# Designing a minibinder for Chironomidae pyroglutamyl-peptidase 1

Target sequence: MESKNRIIVTGYDVFEGHERKNASWEAVNILPKEIKIDDKKFKIKKLKVEVKYAAVDKIVEEIWKKDPYLVVHVGVHGYASKIKIEKCAINEFPMRDYASKTLNNPVLCLENAGKCDILHTKIDVDTITKYLNENHRNMYESSCDVGKYLCGYIYLKSLDKNPTKTLFIHVPCIDKPFNTKDTSAAIYKIIEQCLITPLLE

Starting binder: SEFLRLIAEAESSEEILELVRQYPDEAIEVLTEYRLNNGGSEDEEAGEAAFRIMKAIDKRDRGQASDMMQSPEFIREFIRELAAE

Co-folded model of the target and the binder:
């Protein structure tokens, strides 16, 4: 039973708002509102996330209460030259957020996975990466290097909610080398493949 | 600046990290400007320094480069913690 036809895509907010841009939000914000695969139509809902542990905790709970079909979190990578499709998140978060908050314990005791070391998506990242490099553009790479701060934090929290429906994409900085349209198109192509590629066992 | 020259002349990631430890305020300034300009800089020397610093940090503690691009305050916190080690 498909009780939801919603795809949630998040990007990160900028600091100071309108003076600077965040490549992840800029690309997410211009995604089409819908995606059609065969006879199925999915709505893409775009959410902007603040760079705070508390904001991530709140938005992850709100997202997953809605029972989405797919959740894709997008963040910027400072020097990547390819779109990085992340396979895992490590459970260790020692850093203070910009509200001067640290976690009580840098290792989370997760609702479903407990005190794990690492969680992996069940989405077949390697197959998707290979397919897109061969059939779209050679601009993608698989990665298990999402980091130990807010990008890793949101990924781990959503993976704990449902690893069969959760993915993280790191995107390069704008025009280094891809413009926003190309980055957004790459995210869209990854989403298409998530909808049709069999999950890992 | 002298910091930018030292970073450009560094021969290893360890040397770059040690320069960051010695000059944390300069590293913060360079990385913050890089972030605010979408990962670039009109000053090529400063942009290259930022790139080299981020690569060295990522080599030490994988994934931190993406987290630094999330906010200028994160850059400051991370660099100050690195320098305090």
């Amino acid at each position: 039973m498909e009780s939801k036809n919603r795809i949630i895509v998040t990007g990160y907010d900028v600091f100071e708002g309108h003076e600077r841009k965040n490549a992840s939000w800029e690309a997410v914000n211009i995604l089409p509102k819908e995606i059609k695969i065969d006879d199925k139509k999915f709505k893409i809902k775009k959410l902007k996330v603040e760079v705070k542990y508390a904001a991530v905790d709140k938005i992850v709970e709100e997202i997953w209460k809605k029972d989405p079909y797919l959740v894709v979190h997008v963040g910027v990578h400072g020097y990547a030259s390819k779109i990085k499709i992340e396979k895992c998140a490590i459970n260790e978060f020692p850093m203070r957020d910009y509200a001067s908050k640290t976690l009580n314990n840098p290792v989370l005791c997760l609702e479903n996975a407990g005190k794990c070391d690492i969680l992996h998506t069940k989405i077949d990242v390697d197959t998707i990466t290979k397919y897109l490099n061969e059939n779209h553009r050679n601009m993608y790479e698989s990665s298990c290097d999402v980091g130990k701060y807010l990008c890793g934090y949101i990924y781990l929290k959503s993976l704990d909610k449902n690893p069969t429906k959760t993915l993280f994409i790191h995107v390069p900085c704008i025009d280094k080398p891809f413009n926003t349209k190309d980055t957004s198109a790459a995210i869209y192509k990854i989403i298409e493949q998530c909808l049709i590629t069999p999950l890992l066992e | 600046s002298e910091f930018l020259r030292l970073i450009a002349e560094a021969e290893s990631s360890e040397e770059i990290l040690e320069l960051v430890r010695q000059y944390p305020d300069e590293a913060i300034e360079v990385l913050t400007e890089y972030r605010l300009n979408n990962g670039g800089s009109e000053d090529e020397e400063a942009g290259e320094a930022a790139f080299r610093i981020m690569k060295a940090i990522d080599k030490r503690d994988r994934g931190q480069a993406s987290d630094m691009m999330q906010s200028p305050e994160f850059i400051r916190e991370f660099i100050r913690e690195l320098a305090a080690e």

All structures and binding effects here are computed, not measured.

## Step 1

Problem: Is p.Asp61Thr + p.Glu77Lys predicted to bind more strongly than the starting design?

Solution: No, it appears to bind more weakly, and no reliable pose emerges. Binder Asp61 has no steady contact, but Glu77 forms a salt bridge with target Arg96. Lysine may turn that attraction into repulsion, although the mutations are not tested separately. The start remains the working design.

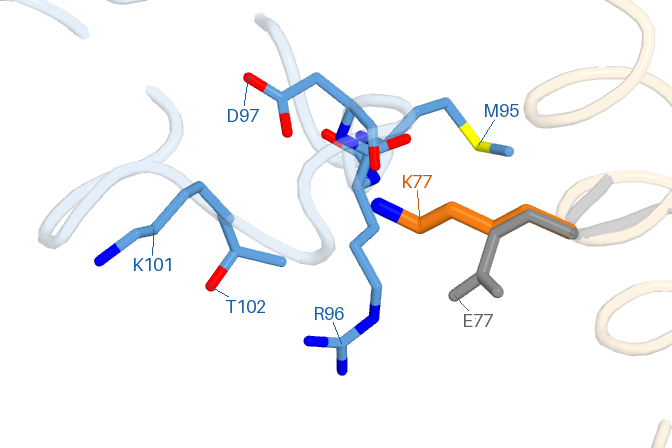
Binder p.Glu77Lys overlaid on the earlier pose near target Arg96, with the old side chain gray, the new one orange and target residues blue. Only one of the repeated predictions is pictured each time, with dashes for its possible hydrogen bonds; the text goes by what most predictions agree on, which may be fewer bonds.

## Step 2

Problem: Is p.Gly40Leu + p.Ser66Lys a predicted improvement over the working design?

Solution: No, it is roughly on par and is not kept. Binder loop residue Gly40 grazes target Lys176, and Ser66 rests against target His77 and His170. The variant's pose is uncertain, so how the larger side chains fit is unknown.

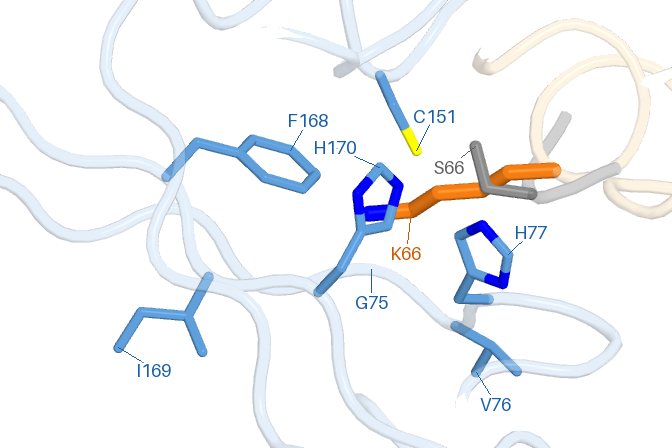
Binder p.Ser66Lys overlaid on the earlier pose near target His77 and His170.

## Step 3

Problem: Does p.Asp67Asn + p.Glu81Asp enhance predicted binding?

Solution: Yes, and both mutations enter the working design. Binder Asn67 still packs against target Tyr149 but lacks aspartate's hydrogen bonds to the backbone of target Lys148, Tyr149 and Cys151. Position 81 makes no steady contact either way. New hydrogen bonds from binder Ala65 and Gln70 to the backbone of target Gly78 and Leu150, respectively, may compensate. Neither mutation can be credited alone.

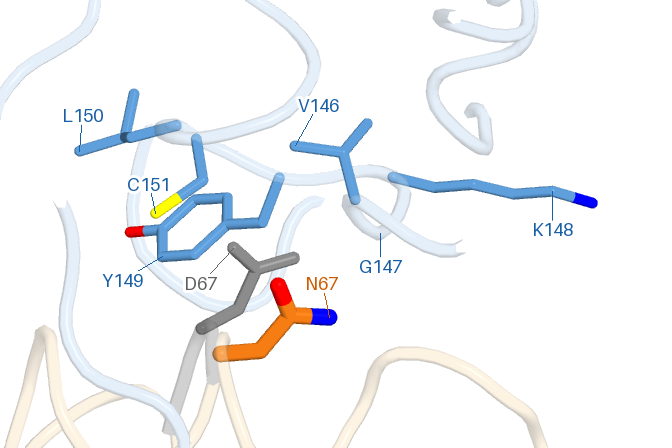
Binder p.Asp67Asn beside target Lys148, Tyr149 and Cys151.

## Step 4

Problem: What is the predicted net effect of p.Glu77Gln on binding?

Solution: A net gain, which is carried forward. By now, binder Glu77 lies against target Tyr98 without its original salt bridge. Glutamine keeps that packing, and binder Asn67 gains hydrogen bonds to the backbone of target Lys148 and Tyr149. A neutral amide may be easier to bury here than an unpaired charge.

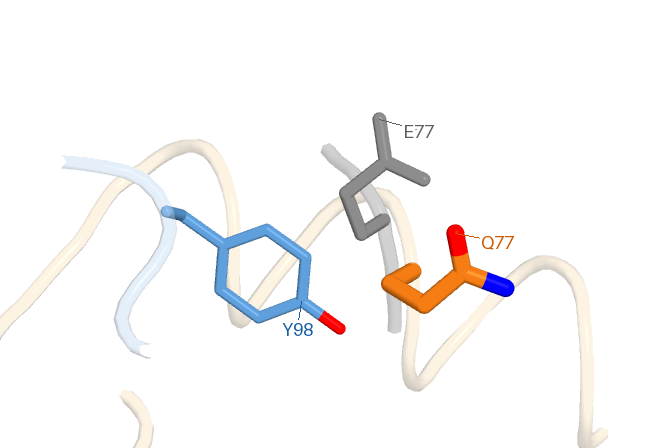
Binder p.Glu77Gln beside target Tyr98.

## Step 5

Problem: Is p.Gly39Ala + p.Pro72Ala predicted to bind more strongly?

Solution: No, it appears far weaker, has no dependable pose and is discarded. The backbone of binder Gly39 hydrogen-bonds to target Lys176, while Pro72 packs against target Phe15. Alanine could restrict the glycine's loop or loosen the helix that begins at the proline.

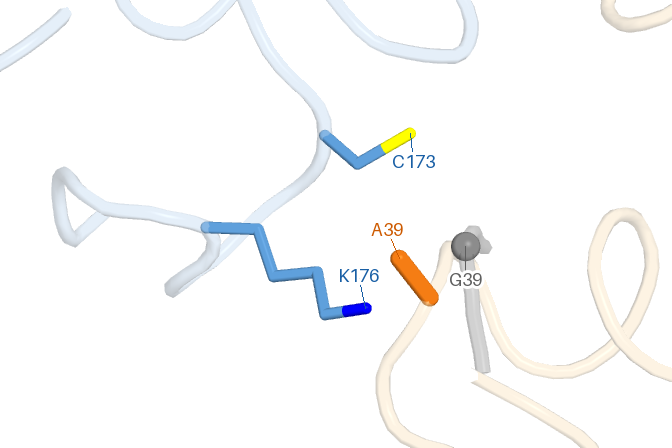
Binder p.Gly39Ala near target Cys173 and Lys176.

## Step 6

Problem: Is p.Lys55Met + p.Phe74Val a predicted improvement?

Solution: No, it is a large step backward and is dropped. Binder Lys55 lies against target Tyr79, and Phe74 against target Tyr149. Methionine removes a charge, and valine removes an aromatic ring. Either could matter, and the variant has no trustworthy pose to distinguish them.

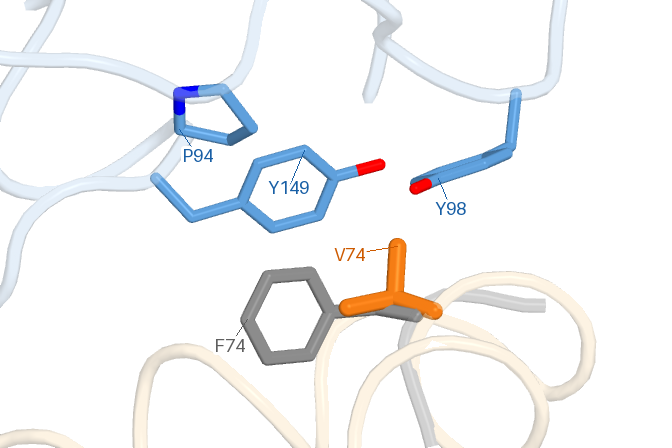
Binder p.Phe74Val overlaid on the earlier pose near target Tyr98 and Tyr149.

## Step 7

Problem: Does p.Phe51Ser enhance predicted binding?

Solution: No, it reduces it sharply, so phenylalanine stays. Binder Phe51 packs against target Tyr79 from helix 4, whereas serine hardly reaches it. Binder Ser71 also loses contact with target Phe15, suggesting that the large nonpolar ring steadies more than its immediate surroundings.

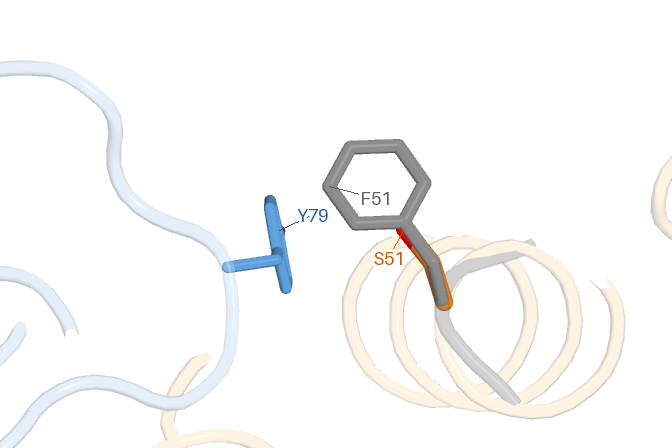
Binder p.Phe51Ser beside target Tyr79.

## Step 8

Problem: What is the predicted net effect of p.Asn38Leu + p.Phe74Met?

Solution: A large net loss, with no reliable pose, and neither mutation is kept. Binder loop residue Asn38 touches target Ile174, and Phe74 touches target Tyr149. Leucine gives up a polar amide, and flexible methionine may be a poor substitute for a flat ring. Their effects cannot be separated.

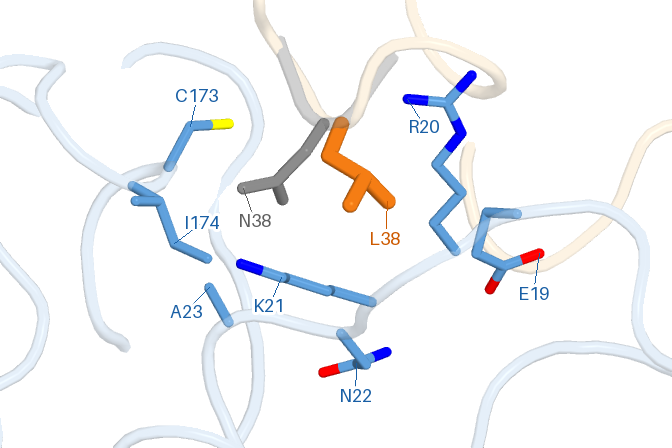
Binder p.Asn38Leu overlaid on the earlier pose near target Arg20 and Ile174.

## Step 9

Problem: Is p.Ala65Ser predicted to bind more strongly?

Solution: No, it appears much weaker and is set aside. Binder Ala65, in helix 5, nestles against target His77 and Tyr79 and forms a backbone-to-backbone hydrogen bond with target Gly78. Serine keeps only the Tyr79 contact. Even an added hydroxyl seems to disturb this close fit.

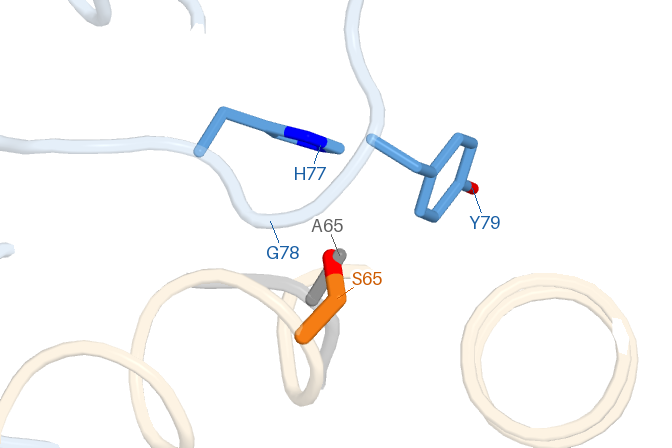
Binder p.Ala65Ser beside target His77, Gly78 and Tyr79.

## Step 10

Problem: Is p.Gln64Thr + p.Asn67Asp a predicted improvement?

Solution: Yes, a large one, and this becomes the working design. Binder position 64 has no steady contact before or after. The restored Asp67 keeps asparagine's hydrogen bonds to the backbone of target Lys148 and Tyr149, and extends its packing to target Gly147 and Lys148. Binder Phe74 and Gln77 also reach target Met95.

A carboxylate suits backbone NH groups, which may help. However, the opposite swap is part of the gain in step 3, so the benefit may depend on context or on Thr64.

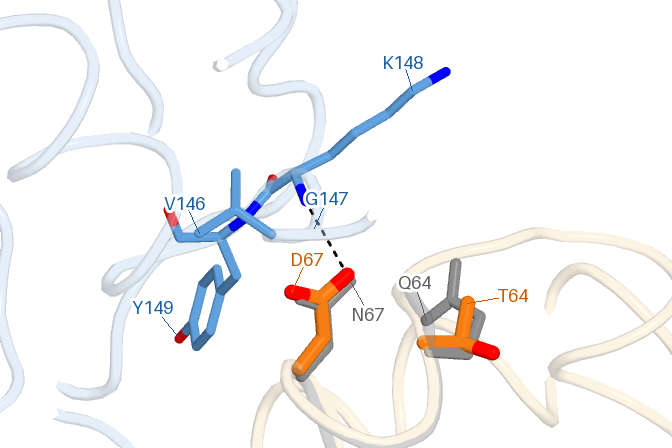
Binder p.Gln64Thr + p.Asn67Asp, with target Gly147, Lys148 and Tyr149.

## Step 11

Problem: Does p.Lys55Trp enhance predicted binding?

Solution: No, it greatly reduces it, and lysine is retained. Binder Lys55 packs against target Tyr79, which tryptophan only brushes. Binder Tyr34 and Ala65 also lose their packing against target Gly78 and His77, respectively. A slender, flexible chain probably fits here better than a bulky ring system.

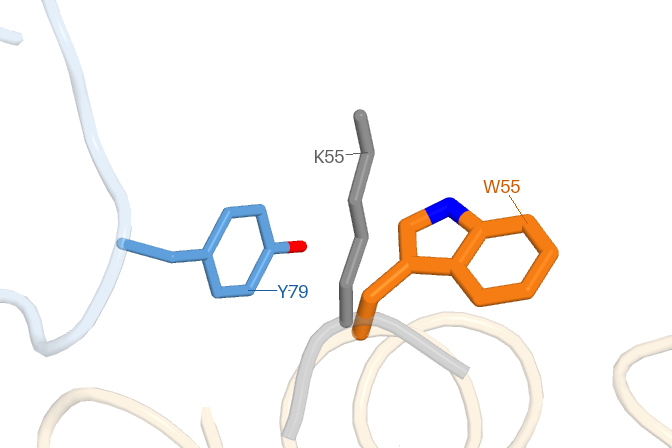
Binder p.Lys55Trp beside target Tyr79.

## Step 12

Problem: What is the predicted net effect of p.Phe74Ala?

Solution: A large net loss, with no dependable pose, so Phe74 stays. This binder ring in helix 6 contacts target Met95 and Tyr149, a span that alanine probably cannot cover. The single mutation supports a role for the ring in steps 6 and 8 as well.

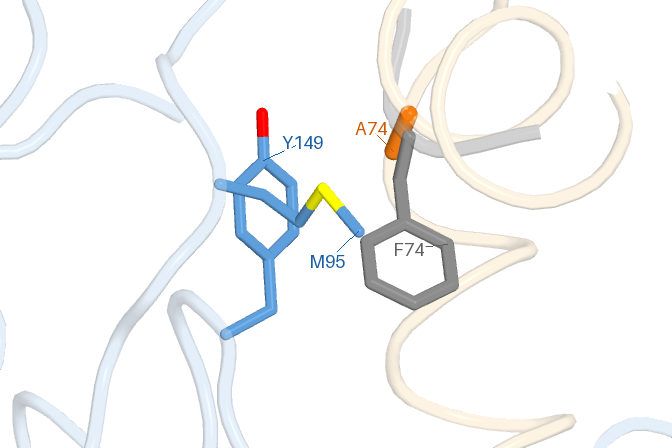
Binder p.Phe74Ala overlaid on the earlier pose near target Met95 and Tyr149.

## Step 13

Problem: Is p.Gly63Lys + p.Ser66Asn predicted to bind more strongly?

Solution: No, it appears far weaker, its pose is uncertain, and it is dropped. Binder Gly63 skims target Asp145 and Gly147, while Ser66 hydrogen-bonds to target His170. Losing the loop's glycine or the serine's hydroxyl could be responsible. Size at position 66 is a doubtful explanation, since the variant with lysine there holds level in step 2.

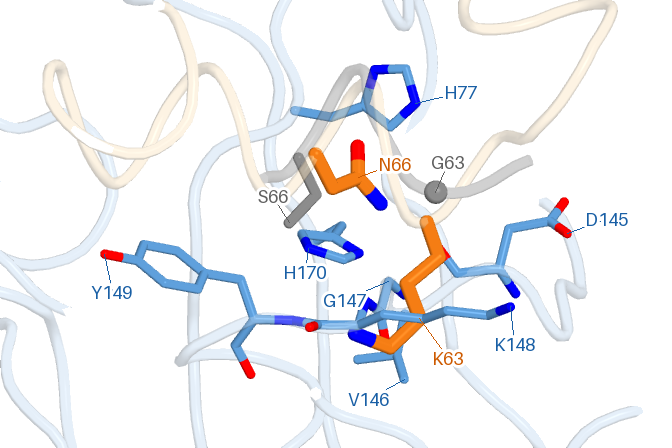
Binder p.Gly63Lys + p.Ser66Asn overlaid on the earlier pose near target Asp145, Gly147 and His170.

## Step 14

Problem: Is p.Asp58Gly + p.Gln77Leu a predicted improvement?

Solution: No, it is a major step backward and is not adopted. Binder Asp58 packs against and hydrogen-bonds to target Tyr79, which glycine scarcely touches. Binder Gln77 now hydrogen-bonds to target Arg96, whereas leucine offers only packing against target Met95 and Tyr98. The pose shifts, possibly because polar anchors disappear at both sites.

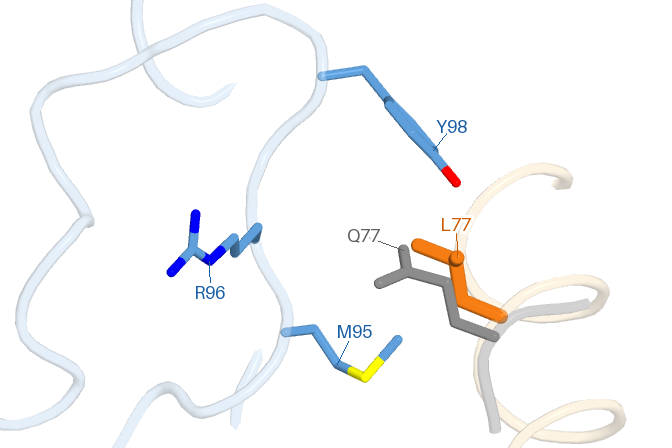
Binder p.Gln77Leu beside target Met95, Arg96 and Tyr98.

## Step 15

Problem: Does p.Asn37Ser enhance predicted binding?

Solution: No, it reduces it, so asparagine stays. Either binder residue only grazes target Arg20, which explains little. The cost may be indirect: binder Arg35 loses its salt bridge with target Glu19, and neighboring Leu36 moves from Glu19 to Arg20.

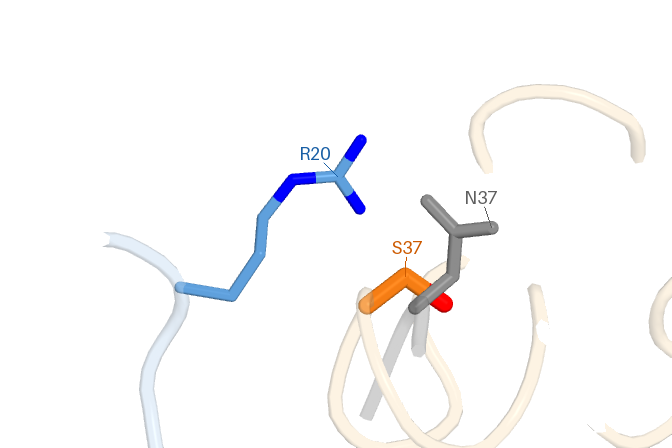
Binder p.Asn37Ser beside target Arg20.

## Step 16

Problem: What is the predicted net effect of p.Ala65Lys?

Solution: A large net loss, and the working design is unchanged. Binder Lys65 still packs against target His77 and Tyr79, but the backbone hydrogen bond to target Gly78 disappears, as it does with serine. Alanine's small methyl group probably lets the backbones approach closely.

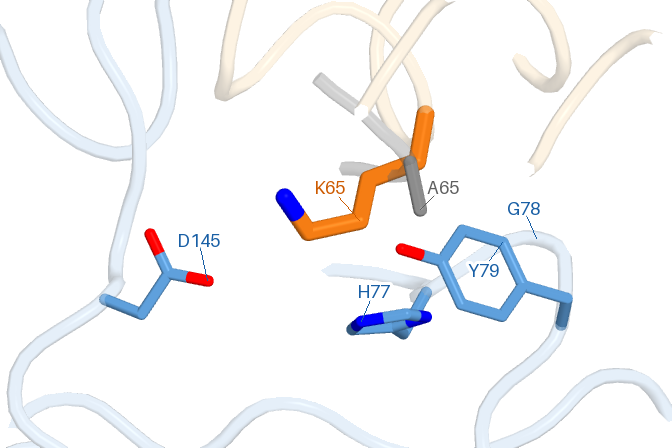
Binder p.Ala65Lys beside target His77, Gly78 and Tyr79.

## Step 17

Problem: Is p.Asp58Ser predicted to bind more strongly?

Solution: No, it appears much weaker, gives no reliable pose and is discarded. Serine is shorter and uncharged, so it may be unable to reproduce binder Asp58's hydrogen bond and packing with target Tyr79. Losing this aspartate may therefore also contribute in step 14.

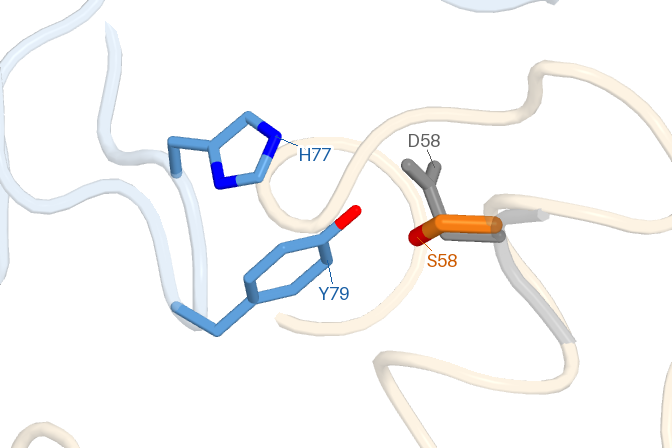
Binder p.Asp58Ser overlaid on the earlier pose near target His77 and Tyr79.

## What the predictions favor

The best design comes from step 10 and carries p.Gln64Thr + p.Glu77Gln + p.Glu81Asp relative to the start. It is predicted to bind far better, with a confidently modelled interface.

Final binder: SEFLRLIAEAESSEEILELVRQYPDEAIEVLTEYRLNNGGSEDEEAGEAAFRIMKAIDKRDRGTASDMMQSPEFIRQFIRDLAAE

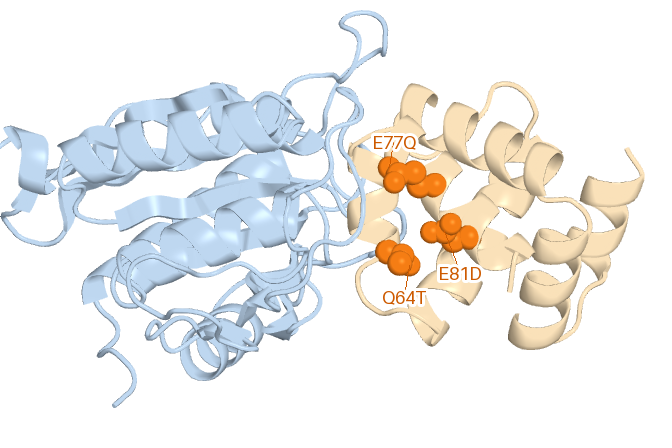
The final complex, with the target pale blue, the binder pale orange and the changed side chains as orange spheres.

Around target His77, Gly78 and Tyr79, the predictions favor an aromatic binder Phe51, a slender Lys55, a hydrogen-bonding Asp58 and a small, nonpolar Ala65. Across target Met95 and Tyr149, they favor the ring of binder Phe74, with neutral, polar Gln77 beside target Arg96. Binder Asp67 suits the backbone of target Lys148 and Tyr149, although its contribution is never isolated.

The predictions argue against shrinking binder residues 51, 58 or 74, enlarging 65, or placing tryptophan at 55 or serine at 37. More tentatively, since the evidence comes from paired mutations, they favor keeping binder Asn38, Gly39, Gly63, Ser66 and Pro72 and avoiding lysine or leucine at 77.